The target was an IS110 family transposase from Bacteroidota, possibly just one domain of it.

Target sequence: MINWLKEIDLSLSLRLTLNGLLEDYERLAEKKKCITKQITELSRTSRYEQDVKLLRSVPGIGLVIAMAFLTELENMNRFKTFDQLCSFIGFVPSTKSSGEKESVGEITSRAQVILRPLLIEASWIAVQKDPALACRYAELCHKGLMPNKAIIRIAKKLLRRIRFVLKNKELYKLEVV

Starting binder: DRERLRRRAAVLLRQIRRTKDPKQKARLYRILLFVQARAGEYEAMSRVAREYARFMAEVRRAQ

In silico complex, binder last:
């Protein structure tokens, strides 16, 4: 218990408010536990098991991110080019921003809301775990690219790795820098 | 704040040199890269990343 809370005198109204927040916290924690269990169980089914193993071989890609990609992408073969996959996720090169507007307000919007933030988060983890990505991130920032823009470049590299392992059905191998 | 991160990085470098367990050494490299990124020490981060890559290659050859 926080020592500060032990030393203050709470009104009845404040005590009721605190209790309500603690109940909400416990409810959300239980929901998270339940959802995590469901994701784990689904990942072990024959439908997902092999692809989860493939995706988790990529540094920065954990169970939750792997399952999010498999459930939201449905079929990686629908993307004939890497640029189509980038557009679907919402990763468009800053120098080529206008060509991908035709998919507004559809399934691509859901993928952008869910997958794009997860991939950026995975990229921050991947920079720590993969020496090649760490080196590339450091090079981009050293040349003057802002960290939030450099990480988008890393996220695109990570997305290319995701596409590679799913299409080729091969575990990812770390590259030498 | 940046100065504290630099001191943290120096400590981590010394710990890495003393560490023999490959799993713990790899973990220390990852922490160091994180600290260097936060400190904006990108040139040093690039050098450490290359060192880490060589270390990981050595670990793989030993397996």
């Amino acid at each position: 218990m926080i020592n500060w809370l032990k030393e203050i005198d709470l009104s009845l109204s404040l005590r009721l408010t605190l209790n309500g927040l603690l109940e909400d916290y416990e409810r959300l924690a239980e929901k998270k536990k339940c959802i995590t269990k469901q994701i784990t169980e689904l990942s072990r089914t024959s439908r997902y098991e092999q692809d989860v193993k493939l995706l988790r071989s990529v540094p920065g890609i954990g169970l939750v991110i792997a399952m999010a990609f498999l459930t939201e992408l449905e079929n990686m073969n629908r993307f004939k080019t890497f640029d189509q996959l980038c557009s679907f996720i919402g990763f468009v090169p800053s120098t080529k921003s206008s060509g991908e507007k035709e998919s507004v307000g559809e399934i691509t919007s859901r993928a952008q809301v869910i997958l794009r933030p997860l991939l950026i988060e995975a990229s921050w983890i991947a920079v720590q775990k993969d020496p090649a990505l760490a080196c590339r991130y450091a090079e981009l920032c050293h040349k003057g690219l802002m960290p939030n823009k450099a990480i988008i470049r890393i996220a695109k590299k990570l997305l290319r790795r995701i596409r590679f392992v799913l299409k080729n059905k091969e575990l990812y191998k770390l590259e030498v820098v | 704040d940046r100065e504290r991160l630099r001191r943290r990085a120096a400590v981590l470098l010394r710990q890495i040199r003393r560490t023999k367990d490959p799993k713990q050494k790899a973990r220390l490299y990852r922490i160091l890269l994180f600290v260097q990124a936060r400190a904006g020490e990108y040139e040093a981060m690039s050098r450490v990343a290359r060192e880490y890559a060589r270390f990981m290659a050595e670990v793989r050859r030993a397996q």

All structures and outcomes here were computed, and none has been checked by experiment.

## Variant 1: R60->M

R60, on the binder's third helix, only grazed target L174. With R60->M, the design was predicted to underperform the running best, at this point the starting binder. The model could not place the variant reliably, which so marginal a contact does not readily explain.

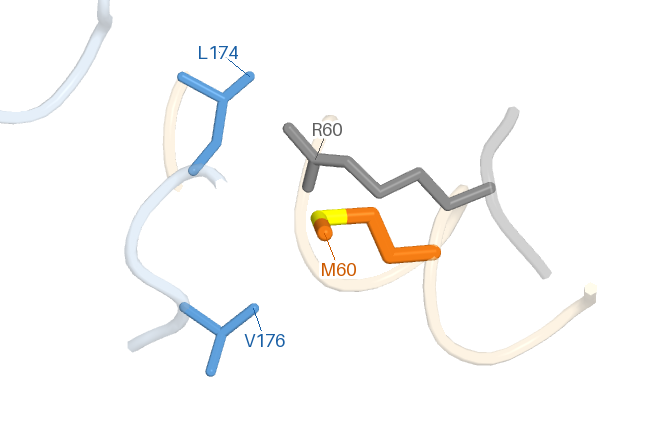
R60->M near target L174 and V176, with the old side chain in gray, the new one in orange and target residues in blue. Each close-up shows one of several predicted models, with close polar atoms joined by dashes; the text goes by what most predictions agree on, which may be fewer bonds.

## Variant 2: S46->L + A53->S + M56->L

In binder helix 3, S46 brushed target C135 and A138, A53 lay against target P131 and V177, and M56 had no consistent partner. Predicted binding improved, and this became the running best.

L46 packed against target C135, A138 and E139, while L56 reached P131. S53 kept alanine's contacts and added a hydrogen bond to the backbone of V177, and binder A57 picked up target V176. Fuller nonpolar packing and the new bond could both have helped, but no substitution could be credited individually.

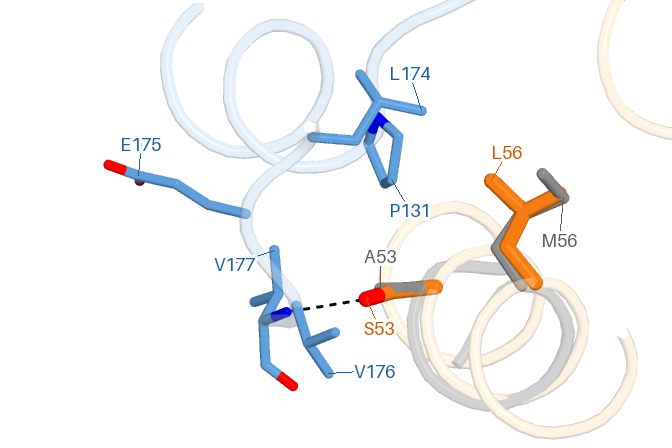
A53->S and M56->L beside target P131 and L174 through V177.

## Variant 3: S53->V

Binder S53 sat against target P131 and V177, hydrogen bonding to the latter's backbone. The binder carrying S53->V fell far short of the running best in predicted binding and had no dependable pose. Valine has no hydroxyl and branches close to the backbone, so it probably both gave up the bond and crowded a tight spot.

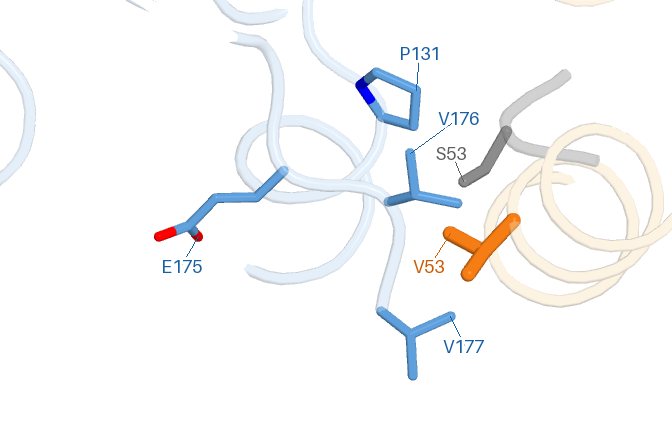
S53->V with target P131, E175, V176 and V177.

## Variant 4: Y42->F + L46->F + A57->M

Binder Y42 rested on target C141 and H142, L46 on C135, A138 and E139, and A57 on V176. For this variant, modelled binding deteriorated sharply, and no convincing complex emerged. Losing the tyrosine hydroxyl or adding bulk at 46 or 57 could each have been responsible.

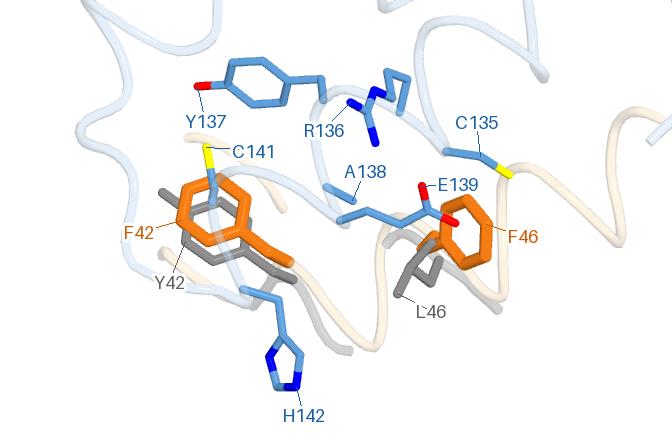
Y42->F and L46->F, overlaid on the earlier design's pose, along target C135 through E139, C141 and H142.

## Variant 5: L33->I + Y42->R + S53->L

L33, in binder helix 2, touched target A134. Binder Y42 met target C141 and H142, and S53 met P131 and V177. These substitutions were predicted to make the design bind much worse, and its position became uncertain. Leucine at 53 plausibly repeated valine's problem, although the other changes could also have contributed.

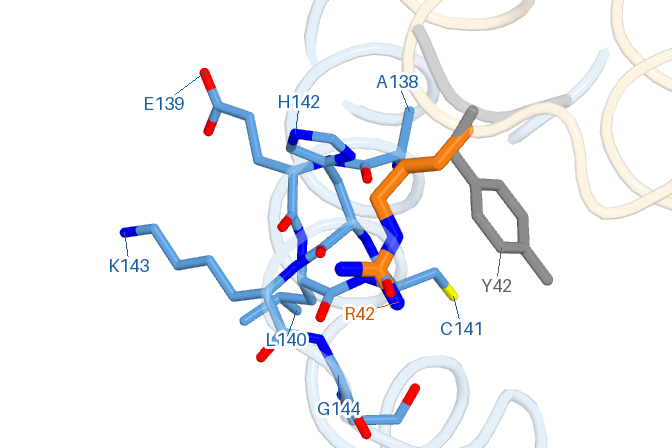
Y42->R, superimposed on the earlier design's pose, near target A138, C141 and H142.

## Variant 6: E43->Y

Binder E43, early in helix 3, lay against target H142. Compared with the running best, E43->Y came out about equivalent in predicted binding and was not kept. Tyrosine touched the same histidine and found no other partner, suggesting that the position had room for a ring but little use for one.

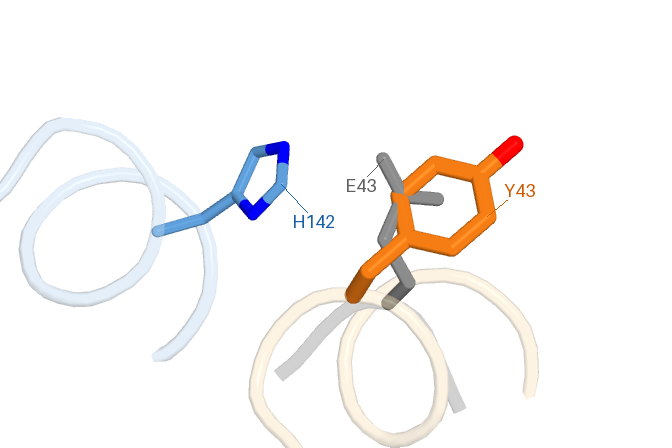
E43->Y next to target H142.

## Variant 7: Y42->R

Here the only change was at binder Y42, which contacted target C141 and H142. The substitution left the design far behind the running best in the predictions, without a trustworthy pose. A flexible, charged arginine probably could not replace the broad ring against these residues. This change alone could have been enough to sink variant 5.

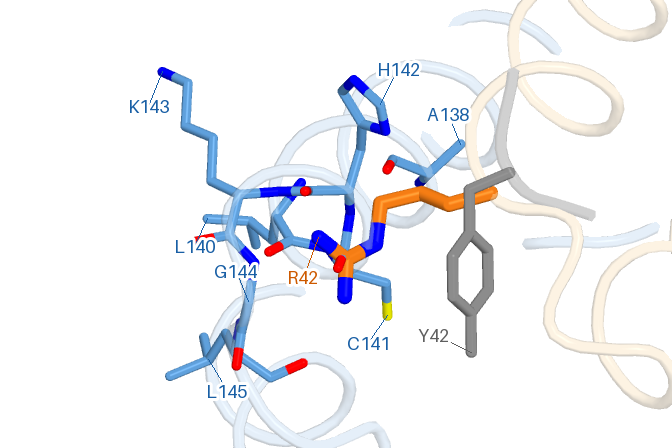
Y42->R, placed on the earlier design's pose, facing target A138 and L140 through L145.

## Variant 8: E43->Q

Binder E43 had target H142 as its partner. With glutamine there, computed binding improved, and the variant became the running best.

Q43 still touched H142, so the contacts did not explain the gain. Shedding a negative charge near target E139 may have helped, but tyrosine had also removed that charge without benefit. Perhaps it mattered that glutamine did so while keeping glutamate's shape.

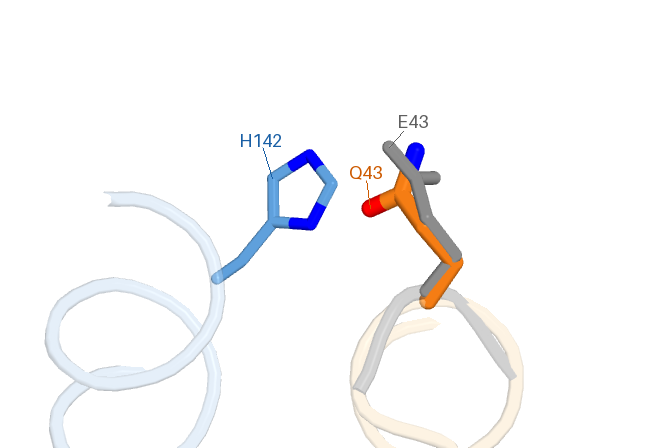
E43->Q beside target H142.

## Variant 9: Y42->T + Q43->T + R50->I

In the running best, binder Y42 covered target A138, C141 and H142, Q43 touched H142, and R50 skimmed C135 and E139. The binder carrying all three substitutions was predicted to underperform by a wide margin and could not be docked with confidence. Losing the ring at 42 was a likely cause, though three new beta-branched residues may also have destabilized helix 3.

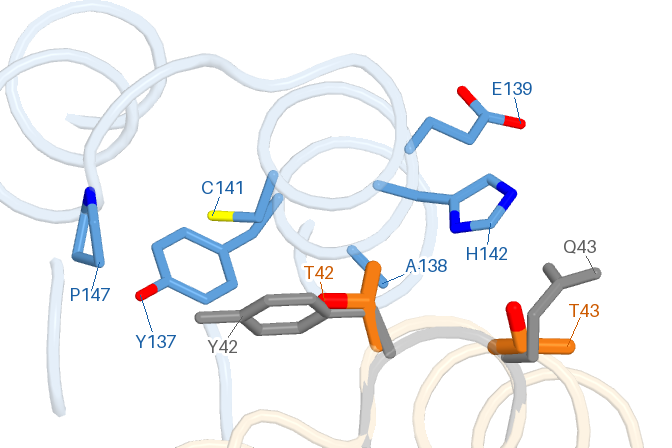
Y42->T and Q43->T, overlaid on the earlier design's pose, near target A138, C141 and H142.

## Variant 10: R30->F + Y42->M + L46->V

R30, in binder helix 2, lay across target Q128 and K129, while binder Y42 and L46 shared the target stretch from C135 to H142. For this variant, expected binding dropped steeply, leaving no reliable pose. Methionine and valine are nonpolar, but may have covered that stretch less well. Their effects could not be separated from that of F30.

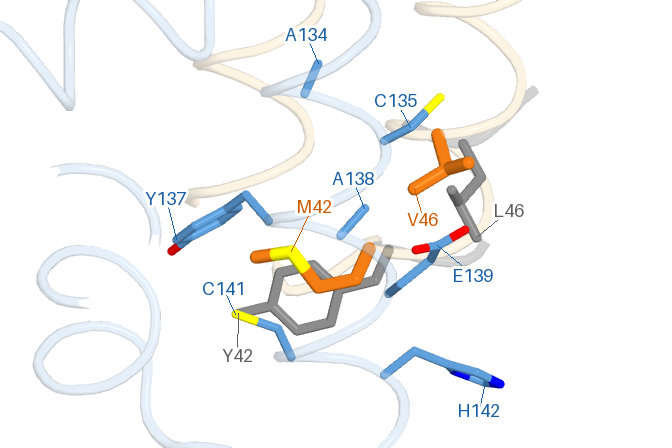
Y42->M and L46->V, set on the earlier design's pose, against target C135, A138, E139, C141 and H142.

## Variant 11: F34->V + A37->Y + L46->Q

Binder F34 leaned on target Q128, A37 just reached Y137, and L46 contacted C135, A138 and E139. The changes made the design bind far worse in the model, which settled on no clear arrangement. A smaller side chain at 34, a much larger one at 37 and a polar one at 46 were all plausible causes.

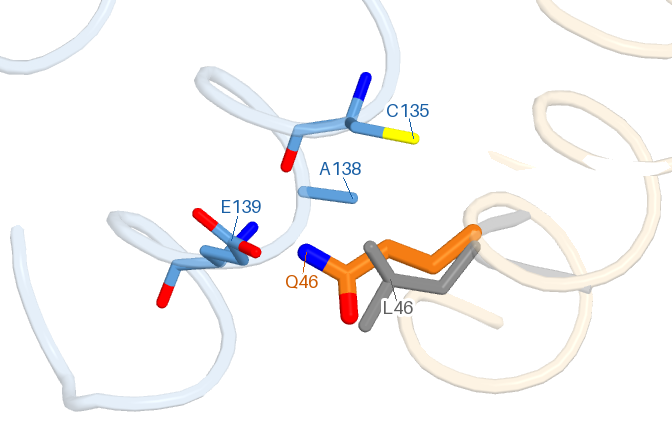
L46->Q, superimposed on the earlier design's pose, by target C135, A138 and E139.

## Variant 12: L56->Y

Binder L56 sat against target P131. Relative to the running best, L56->Y was predicted to be much worse.

Y56 contacted target L174 instead. Binder R50 gained a salt bridge to target E139, and R60 a hydrogen bond to the backbone of L174. However, binder Y42 lost target A138, and M45 lost A134. The larger ring apparently shifted the binder, and the new polar contacts did not make up for the lost packing.

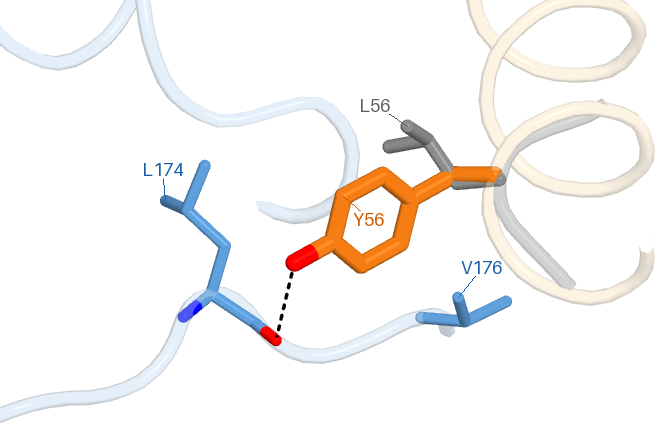
L56->Y near target L174 and V176, with the old binder laid onto the new pose.

## Variant 13: F34->E + L46->V + A57->T

Binder F34 touched target Q128, L46 spanned C135, A138 and E139, and A57 by now had no stable contact. This set of substitutions underperformed the running best in predicted binding.

E34 still met target Q128 and T57 brushed V176, while V46 kept A138 and E139 but lost C135. Valine's shorter reach may have contributed, as may replacing the ring at 34 with a charge.

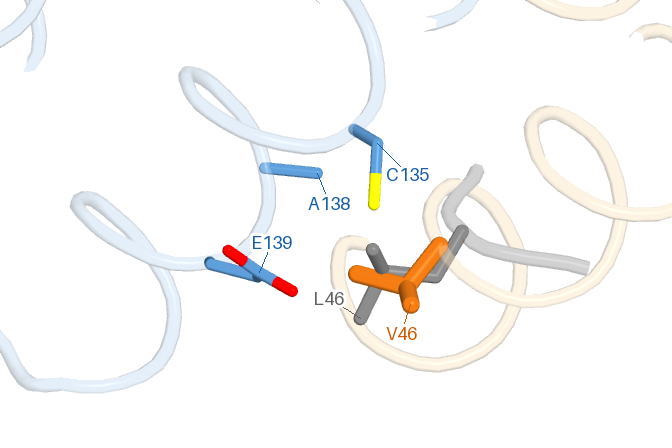
L46->V with target C135, A138 and E139.

## Variant 14: R30->T

Binder R30 contacted target Q128 and K129. With R30->T, predicted binding held about level, and the running best stayed as it was. Threonine kept both contacts, which suggested that neither arginine's length nor its charge was essential.

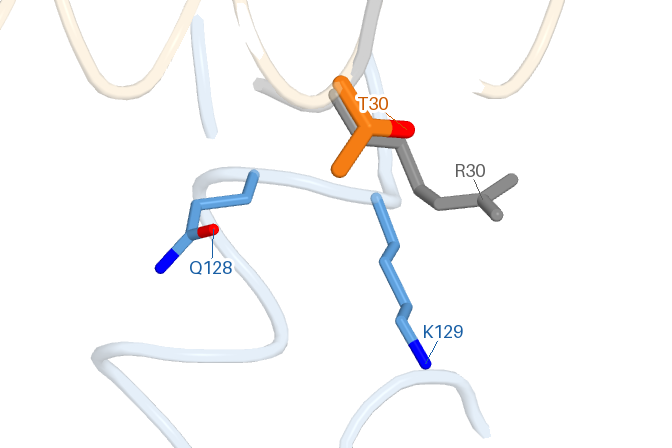
R30->T beside target Q128 and K129.

## Variant 15: S53->D

Binder S53 nestled against target P131 and V177 and hydrogen bonded to the V177 backbone. The binder carrying S53->D was predicted to bind far less well than the running best.

Aspartate touched both residues but lost the bond. It normally cannot donate a hydrogen bond as serine does, and its charge was probably costly in a snug, largely nonpolar spot. Like valine, it is also bigger than serine.

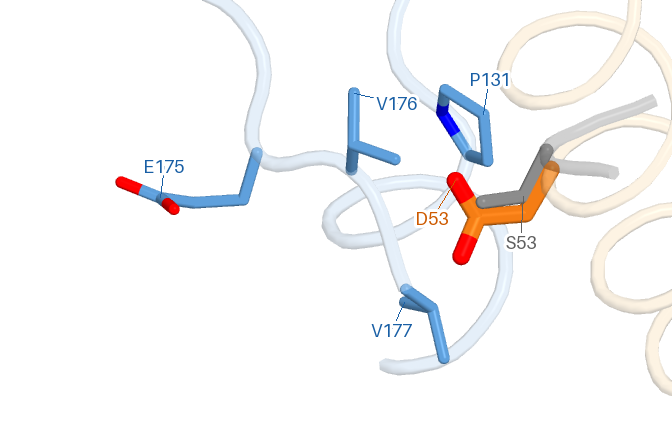
S53->D among target P131, E175, V176 and V177.

## Variant 16: Q36->L

Q36, in binder helix 2, had no persistent contact with the target. For the Q36->L variant, predicted binding improved, making it the running best. Leucine made no lasting target contact either, so the interface offered no explanation. It may have stabilized the helix or the binder's own packing.

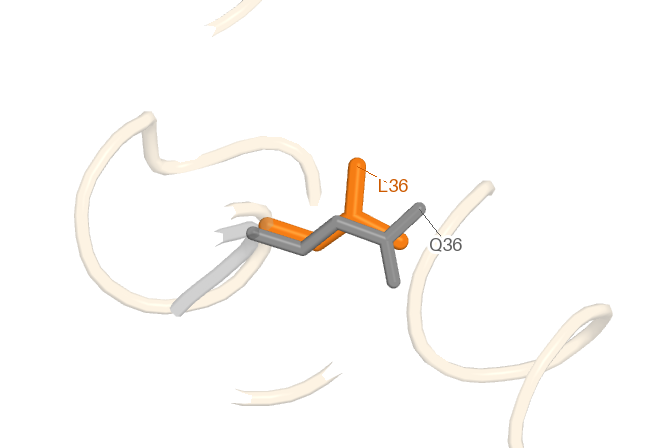
Q36->L, with no target residue close enough to draw.

## Variant 17: R30->K

Binder R30 still lay over target Q128 and K129. Swapping it for lysine made the design bind much worse in the prediction.

K30 kept K129 but lost Q128. Since threonine had kept both and been tolerated, the Q128 contact may have been what mattered. Charge repulsion from K129 was not a sufficient explanation, because arginine is positive too.

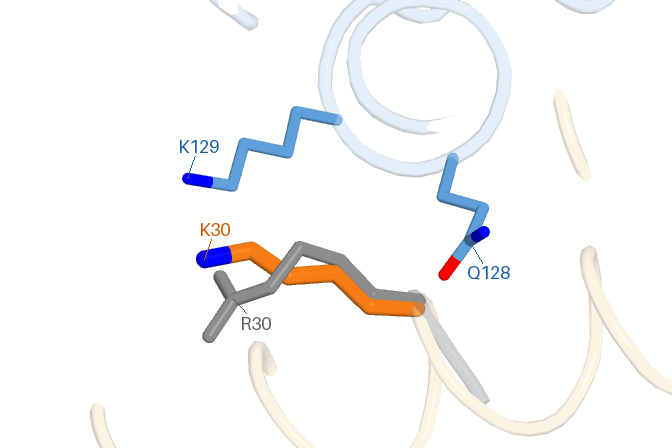
R30->K next to target Q128 and K129.

## Variant 18: L33->I + M45->V + R60->M

Binder L33 touched target A134, M45 stretched over A134, Y137 and A138, and R60 grazed L174. Against the running best, the computed result was far worse, with no credible pose. Valine may have been too short to stand in for methionine, but R60->M had already hurt on its own, and L33->I was never tested alone.

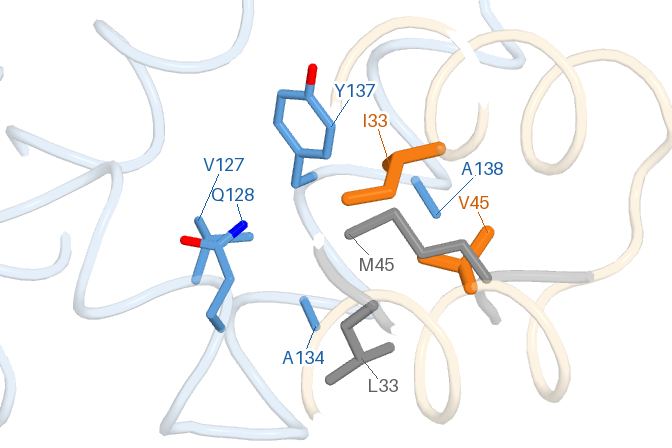
M45->V and L33->I near target V127, Q128, A134, Y137 and A138.

## Variant 19: I16->A

I16, in binder helix 1, made no regular contact with the target. The I16->A variant roughly matched the running best in predicted binding and was not carried forward. Alanine also stayed clear of the target, consistent with a position outside the interface.

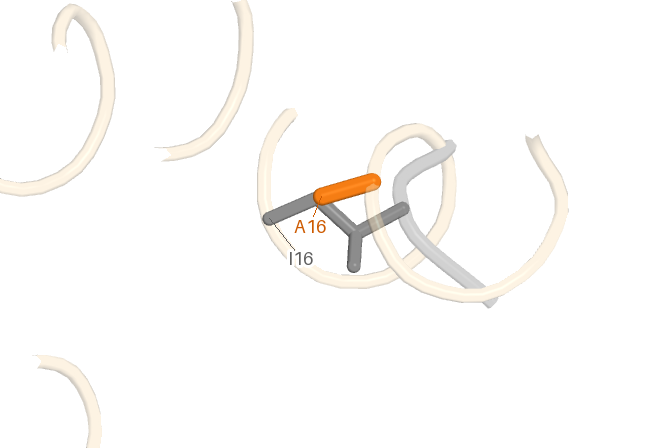
I16->A, with no target residue near enough to show.

## The final design

The overall best was variant 16, carrying Q36->L + E43->Q + S46->L + A53->S + M56->L. It was predicted to bind far better than the starting binder, with a confidently modelled interface.

Final sequence: DRERLRRRAAVLLRQIRRTKDPKQKARLYRILLFVLARAGEYQAMLRVAREYSRFLAEVRRAQ

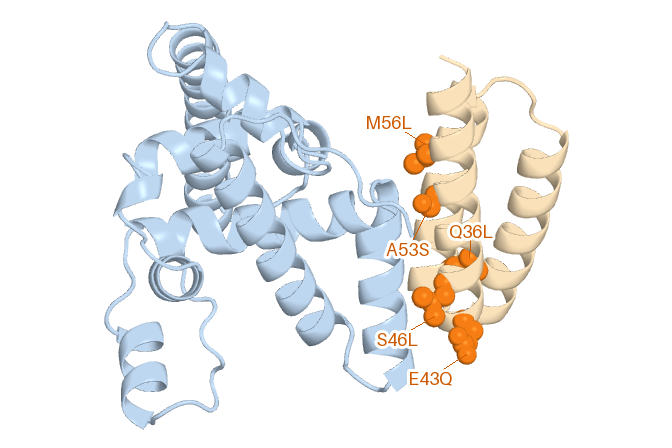
The whole final complex, with the target in pale blue, the binder in pale orange and side chains that differ from the start as orange spheres.

## What this target wants

The predictions favored a binder that laid helix 3 along the target from P131 to H142. They favored tyrosine at binder position 42, covering target A138, C141 and H142, with glutamine at 43 beside the histidine. Binder M45 and L46 supplied nonpolar packing across target A134 to E139. Every variant that replaced Y42, M45 or L46 fared worse, though only Y42->R was tested alone.

Around target P131, the favored arrangement was binder Y52, a leucine at 56 and a small serine at 53 that could hydrogen bond to the backbone of target V177. In helix 2, binder L33 met target A134 and F34 met Q128. Arginine or threonine at 30 reached both Q128 and K129, and leucine was preferred to glutamine at 36, away from direct contact.

The predictions argued against valine or aspartate at binder position 53, arginine at 42, tyrosine at 56, lysine at 30 and methionine at 60. Above all, they favored keeping close packing along the target helix, even over gaining a salt bridge.